The target is a HEAT repeat protein from Azospirillaceae.

Target sequence: MTTHGKDASAAALIEEFRTQVKRYFHADIMGNRRTMKACLPKMGNAVQALDTVAPEGRMALVPLLKDADDGVRVYAAAYLFGRLPEEARAVWDEVLAGSKHPSAYLNVVSFKIIADWKPDDFIKAFE

Starting nanobody, numbered sequentially along the chain: EVQLVESGGGVVQPGGSLRLSCAASGFTSSILAMYWYRQAAGIERELIASITDDGNTWYVDSVKGRFTISRDNSENTMYLQMNSLRAEDTGLYYCAARERPGLTPEDLLNRYWGQGTLVTVSS

In silico complex, binder last:
């Protein structure tokens, strides 16, 4: 029974993504570069696994563009930028307008700089 | 070579004030944000204040109203004015900085650290 957990597998991958993003931002607040660096491939691996497991691939992350956590919205938008560039930018603009927390704020500033300068490189980095 | 050098730490009585400085040098691109962290004995380092190149500031709740972060962009120097100091403010205070990222997301991990300056608040 290889399909018993298909929806549960996608849900588990979305939750893994959310968990690693939250862990990344907690590590950023604490200044823990080693943990930050460890979280990045785990986020990407979860998204790439969604591309093979979920029928809509990484578009399964779209509900996270409305997540309560600023960091989750920021990174979901980053991984969706190649598919939904205008919605991703709208998420980032909304976070900049509302958030004063340095981790979320500065990630958005950095993402907008890279996405404006080299959008194709941004898309490749978040494949 | 990138350097962040903290100064201004010392011993002070409760209720006293200190002004910390962080001088940055050797950066090849603009410094996007600067930060103050503190680390008390046996506790993980915590972010206490930050300031961006456009002047956006943030403070952890325990220091709001007592600490003021400021930045002189022409000298690449950041300051932390610490007033109404308490015993719980004792610790190593670290400066950190994030420069404008390059062309890769891995540049988002670029954060440079100073060595720390000790602040002791005791009678």
């Amino acid at each position: 029974m290889t399909t018993h957990g298909k929806d549960a597998s996608a849900a588990a991958l979305i939750e893994e993504f959310r968990t690693q993003v939250k862990r990344y931002f907690h590590a950023d607040i604490m200044g823990n570069r080693r943990t930050m660096k460890a979280c990045l491939p785990k986020m990407g691996n979860a998204v790439q696994a969604l591309d093979t497991v979920a029928p809509e691939g990484r578009m399964a992350l779209v509900p996270l563009l409305k997540d309560a956590d600023d960091g989750v919205r920021v990174y979901a938008a980053a991984y969706l930028f190649g598919r939904l560039p205008e919605e991703a930018r709208a998420v980032w603009d909304e976070v900049l307008a509302g958030s004063k927390h340095p981790s979320a704020y500065l990630n958005v500033v950095s993402f907008k700089i890279i996405a404006d300068w080299k959008p194709d490189d941004f898309i490749k980095a978040f494949e | 070579e990138v350097q962040l050098v903290e100064s201004g730490g010392g011993v002070v009585q409760p209720g006293g004030s200190l002004r910390l400085s962080c001088a940055a040098s050797g950066f090849t691109s603009s410094i996007l944000a600067m930060y103050w962290y503190r680390q008390a004995a046996g506790i993980e380092r915590e972010l206490i204040a930050s300031i961006t190149d456009d002047g956006n500031t943030w403070y952890v709740d325990s220091v709001k109203g007592r600490f003021t972060i400021s930045r002189d962009n022409s000298e690449n120097t950041m300051y932390l004015q610490m007033n109404s100091l308490r015993a719980e403010d004792t610790g190593l205070y670290y400066c950190a900085a994030r420069e404008r990222p390059g062309l890769t997301p891995e540049d988002l991990l670029n954060r440079y650290w100073g060595q720390g300056t000790l602040v002791t608040v005791s009678s």

Every structure and outcome here is a prediction drawn from a modelled interface, not a measurement.

The first variant is Trp58→Phe in the binder's CDR2, where the indole rests on target Pro102. It ranks worse than the starting design, which remains the parent. Phenylalanine still meets Pro102 but finds no new partner to offset its smaller surface, and CDR3 gives up contacts with target Ile113 and Ser110.

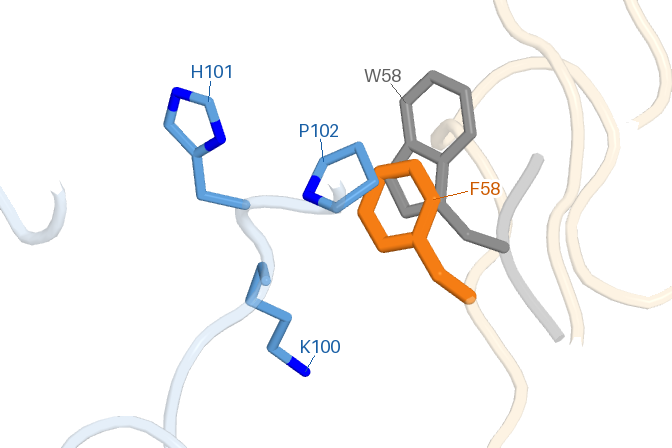
Trp58→Phe, with the old side chain in gray, the new one in orange, and target Lys100, His101 and Pro102 in blue. The close-ups each come from a single predicted structure, whose polar contacts are dashed; only those that persist from model to model count as bonds in the text.

Arg98→Val replaces a CDR3 residue that forms a salt bridge with target Asp28. The change is predicted to be deleterious. Valine settles against target Leu106, but a small hydrophobic contact seems poor compensation for the charge pair, and binder Asp54 also loses its hydrogen bond to target Tyr105.

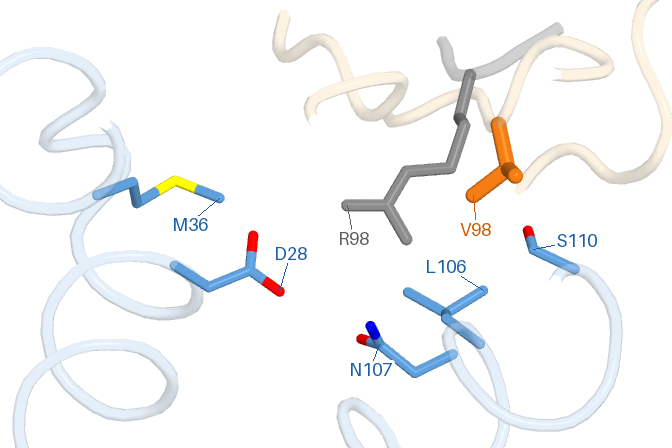
Arg98→Val, with target Asp28, Leu106 and nearby residues.

In CDR1, Tyr35→Trp enlarges a ring that only grazes target Leu106. This variant comes out behind in the prediction. It cannot be placed reliably on the target, so there are no new contacts to explain the loss.

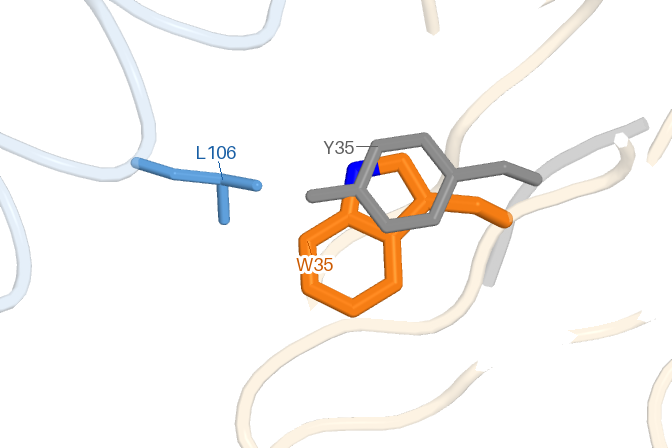
Tyr35→Trp beside target Leu106.

Arg100→Tyr alters a CDR3 side chain lying against target Ile113. The replacement is predicted to be neutral and is not kept. Tyrosine lies on the same isoleucine, which suggests that the contact depends on nonpolar surface, something either residue can supply.

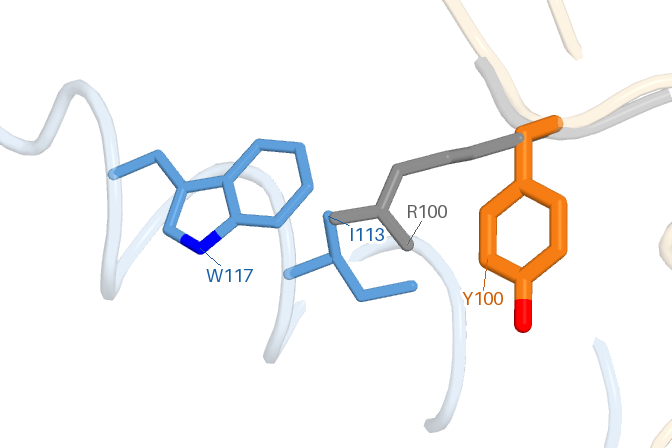
Arg100→Tyr, with target Ile113 and Trp117.

Thr52→Phe + Pro105→Val changes two loops: the CDR2 threonine touches target Tyr105, and the CDR3 proline sits on target Ala125 and Phe126. The modelled interface improves, and this variant becomes the parent. Phe52 spreads across target Tyr105, Leu106 and Val109, while the new valine retains Phe126, although binder Ala33, Tyr37 and Leu47 lose packing contacts. Covering that hydrophobic helical face with a ring is a plausible gain, but the effects of the two replacements cannot be separated here.

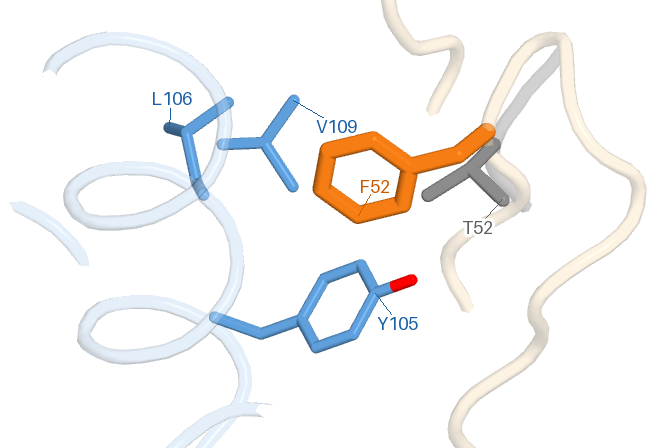
Thr52→Phe, with target Tyr105, Leu106 and Val109.

Leu108→Ile moves the branch point of a CDR3 side chain nestled against target Ser110 and Phe111. The result is computed to be unfavorable. Isoleucine only brushes those residues and target Tyr24 and Asn107, probably because branching next to the backbone fits this surface less well.

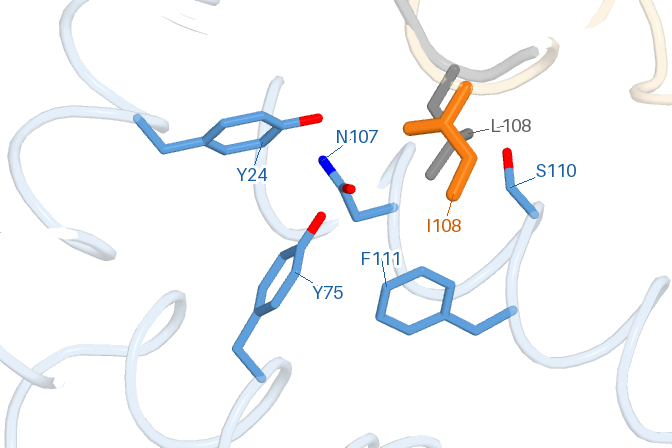
Leu108→Ile among target Tyr24, Tyr75, Asn107, Ser110 and Phe111.

Tyr35→Val + Arg111→Tyr replaces the tyrosine near target Leu106 along with a CDR3 arginine that holds target Asp28 by a salt bridge and a hydrogen bond to its backbone. The pair ranks worse. Val35 has no lasting partner, and Tyr111 leans on target Arg33 instead. Losing the arginine's grip is a likely cost, even though binder Tyr37 picks up the Asp28 backbone, but either replacement could be responsible.

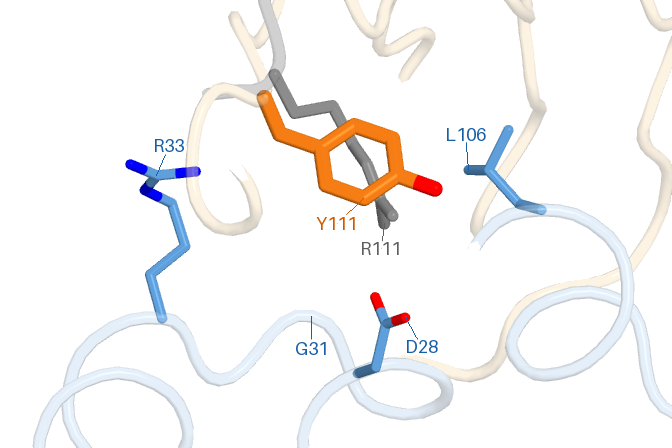
Arg111→Tyr, with target Asp28, Gly31, Arg33 and Leu106.

Leu108→Phe puts a ring where the leucine meets target Ser110 and Phe111. The modelled interface deteriorates. Phenylalanine keeps both partners and adds target Ile114, yet binder Phe52 lets go of target Val109, and binder Leu109 stops packing against target Arg33. The extra bulk may be accommodated at the expense of fit elsewhere.

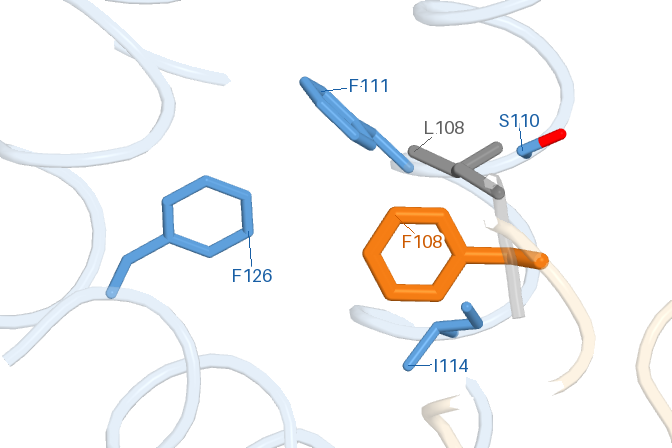
Leu108→Phe, with the old binder laid onto the new pose, near target Ser110, Phe111, Ile114 and Phe126.

Trp58→Leu removes an indole that, in this parent, covers target Pro102 and donates a hydrogen bond to the backbone of target Lys100. The variant falls far behind in the prediction. No dependable binding geometry emerges, so a need for an aromatic face here is only an inference.

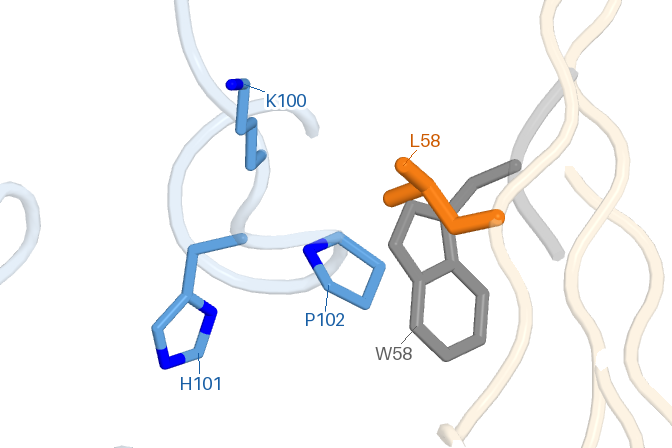
Trp58→Leu, with target Lys100, His101 and Pro102.

Trp58→Phe now acts on that same indole, with its contacts to target Lys100 and Pro102. It is predicted to be beneficial and is carried forward. The hydrogen bond goes, but the phenyl ring fits against target Lys100, His101, Pro102 and Tyr105. In the starting design this replacement reached only Pro102 and ranked worse, so the intervening changes at binder positions 52 and 105 evidently matter, perhaps by altering how CDR2 sits.

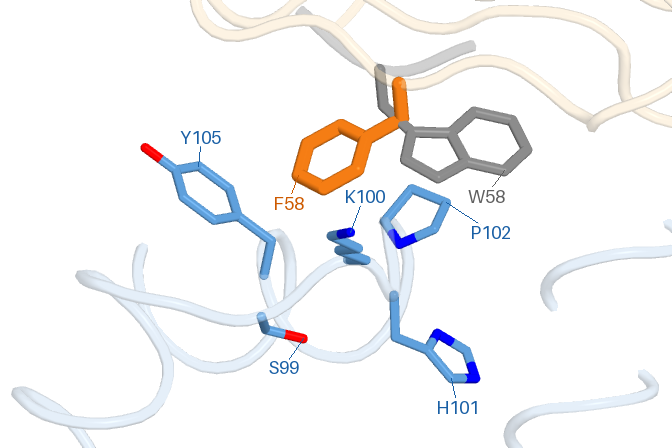
Trp58→Phe against target Ser99, Lys100, His101, Pro102 and Tyr105.

Phe52→Leu swaps the ring lying across target Tyr105 and Leu106 for an aliphatic side chain. It ranks far worse. Leucine holds only Tyr105, binder Asn56 loses its hydrogen bond and packing with that tyrosine, and binder Phe58 slips off target Lys100. The ring at 52 appears to support the surrounding CDR2 contacts as well as its own.

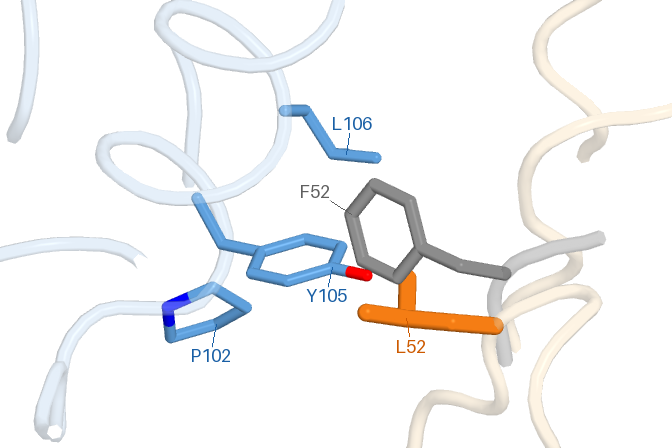
Phe52→Leu, with target Pro102, Tyr105 and Leu106.

In CDR3, Leu103→Ser shortens a side chain that rests on target Lys118. The variant comes out ahead in the prediction and becomes the parent. Serine merely skims target Ile114, Lys118 and Asp121, so added contact does not explain the gain. A small polar group may simply suit this charged neighborhood better.

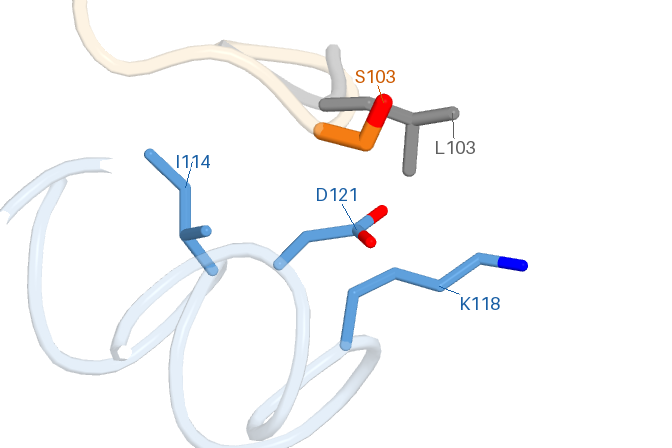
Leu103→Ser near target Ile114, Lys118 and Asp121.

Phe52→Leu + Ser103→Gly takes away the ring on target Tyr105 and Leu106 and the hydroxyl near target Lys118 and Asp121. Together they are computed to be strongly unfavorable. Glycine makes only marginal contact, while Leu52 this time reaches target Tyr105, Leu106 and Val109, but binder Asp54 and Asn56 each lose an interaction with Tyr105. The outcome echoes Phe52→Leu alone, suggesting that leucine cannot stand in for the ring even when it reaches the same residues. The glycine's share is unknown.

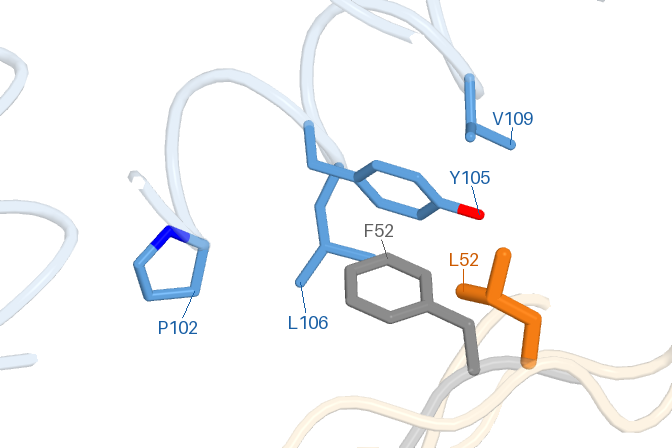
Phe52→Leu, with target Pro102, Tyr105, Leu106 and Val109.

Gly102→Tyr adds a large side chain at a CDR3 position in faint contact with target Ile114. The ranking is essentially unchanged, and the parent keeps its glycine. Tyrosine only glances off target Trp117 and Lys118, apparently finding room but little to hold.

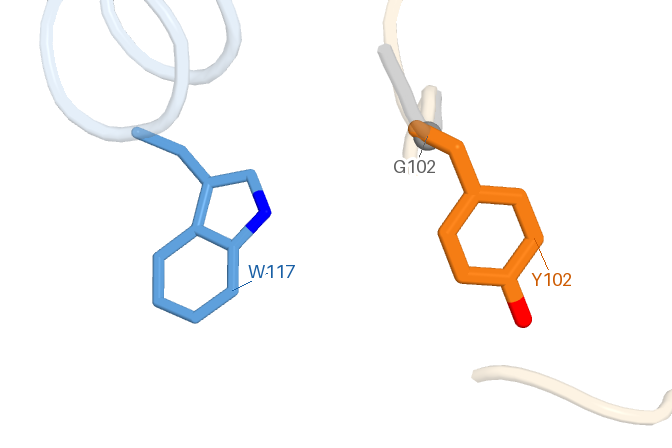
Gly102→Tyr beside target Trp117.

Phe58→Trp restores the indole where the phenyl ring contacts target Lys100, His101, Pro102 and Tyr105. The reversal is predicted to be deleterious. Tryptophan regains its hydrogen bond to the Lys100 backbone but lies only against Pro102, and binder Asn56 loses its hydrogen bond to Tyr105. In this background, the broader fit of the smaller ring seems to be worth more.

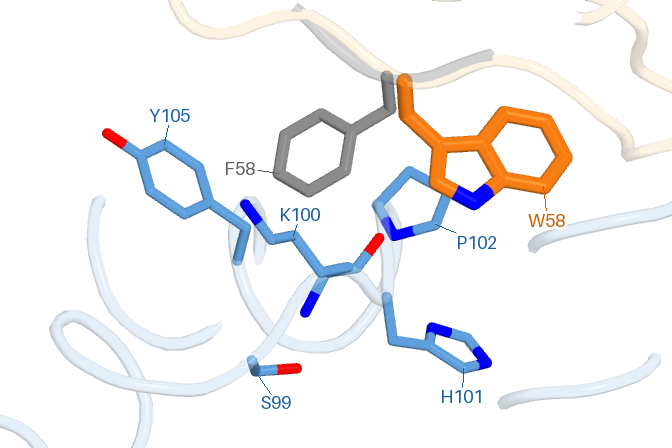
Phe58→Trp, with target Ser99, Lys100, His101, Pro102 and Tyr105.

Tyr35→Glu + Phe58→Glu puts acids in place of two rings, one close to target Leu106 and the other on the patch around target Pro102. The modelled interface deteriorates sharply. Glu35 scarcely reaches target Ile113, Glu58 has no stable partner, and the binder shifts, with its Asp54 and Asn56 both losing hydrogen bonds to target Tyr105. Carboxylates are costly to bury and probably suit these largely nonpolar surfaces poorly, though neither is tested alone.

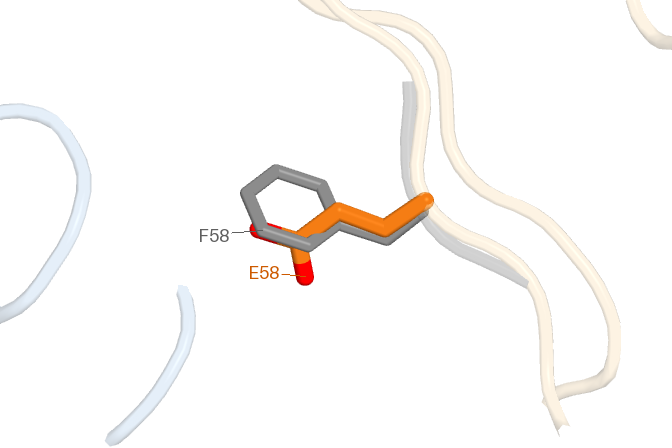
Phe58→Glu, with the old binder laid onto the new pose and no target residue close enough to be drawn.

Ser103→Val places a branched hydrophobic group where serine lightly touches target Ile114, Lys118 and Asp121. It ranks worse than the parent. Valine gains packing against target Trp117, and binder Tyr37 engages target Asp28 and Gly31, so the contacts do not account for the loss. As with leucine, a nonpolar side chain seems less suitable here than serine.

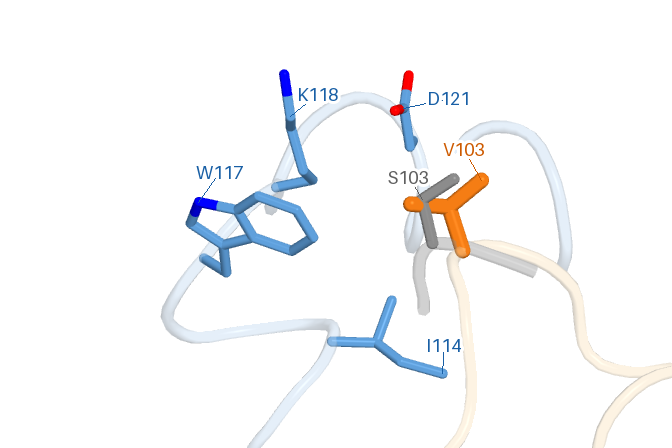
Ser103→Val, with target Ile114, Trp117, Lys118 and Asp121.

Phe52→Trp + Leu108→Thr enlarges the ring on target Tyr105 and Leu106 and puts a smaller, polar residue in place of the leucine on target Ser110 and Phe111. The combination is predicted to be strongly deleterious. The modelled complex is too uncertain to interpret; crowding at 52 and lost hydrophobic packing at 108 are both possible.

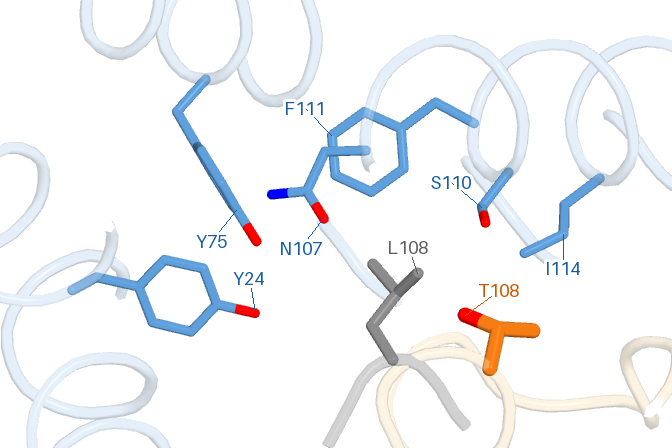
Leu108→Thr, with target Ser110, Phe111 and surrounding residues.

The best design overall carries Thr52→Phe + Trp58→Phe + Leu103→Ser + Pro105→Val. It ranks far better than the start, and its interface is predicted with confidence.

Final sequence: EVQLVESGGGVVQPGGSLRLSCAASGFTSSILAMYWYRQAAGIERELIASIFDDGNTFYVDSVKGRFTISRDNSENTMYLQMNSLRAEDTGLYYCAARERPGSTVEDLLNRYWGQGTLVTVSS

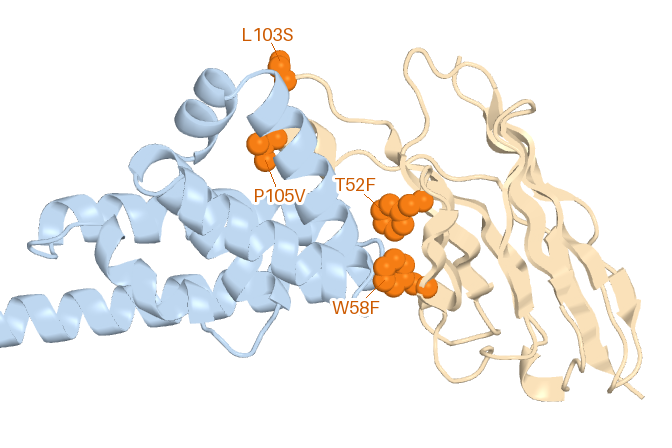
The whole final complex, with the target in pale blue, the binder in pale orange and the side chains that differ from the start as orange spheres.

The predictions favor a binder that covers the target's Pro102, Tyr105 and Leu106 with phenyl rings from CDR2 positions 52 and 58, while its Asp54 and Asn56 hydrogen-bond to Tyr105. Leucine is a poor substitute for either ring, and phenylalanine outranks tryptophan at 58 only in the backgrounds carrying binder Phe52 and Val105.

In CDR3, they favor arginines at 98 and 111 to pair with target Asp28, and leucine at 108 against target Ser110 and Phe111. Binder Pro101 and Leu109 also make broad modelled contacts, though neither is varied. Binder position 103 does best with a small polar serine, while 100 and 102 accept tyrosine without gain. What the predictions discourage is giving up the Asp28 salt bridges, putting acids at both 35 and 58, adding bulk or early branching at 108, and making 103 hydrophobic.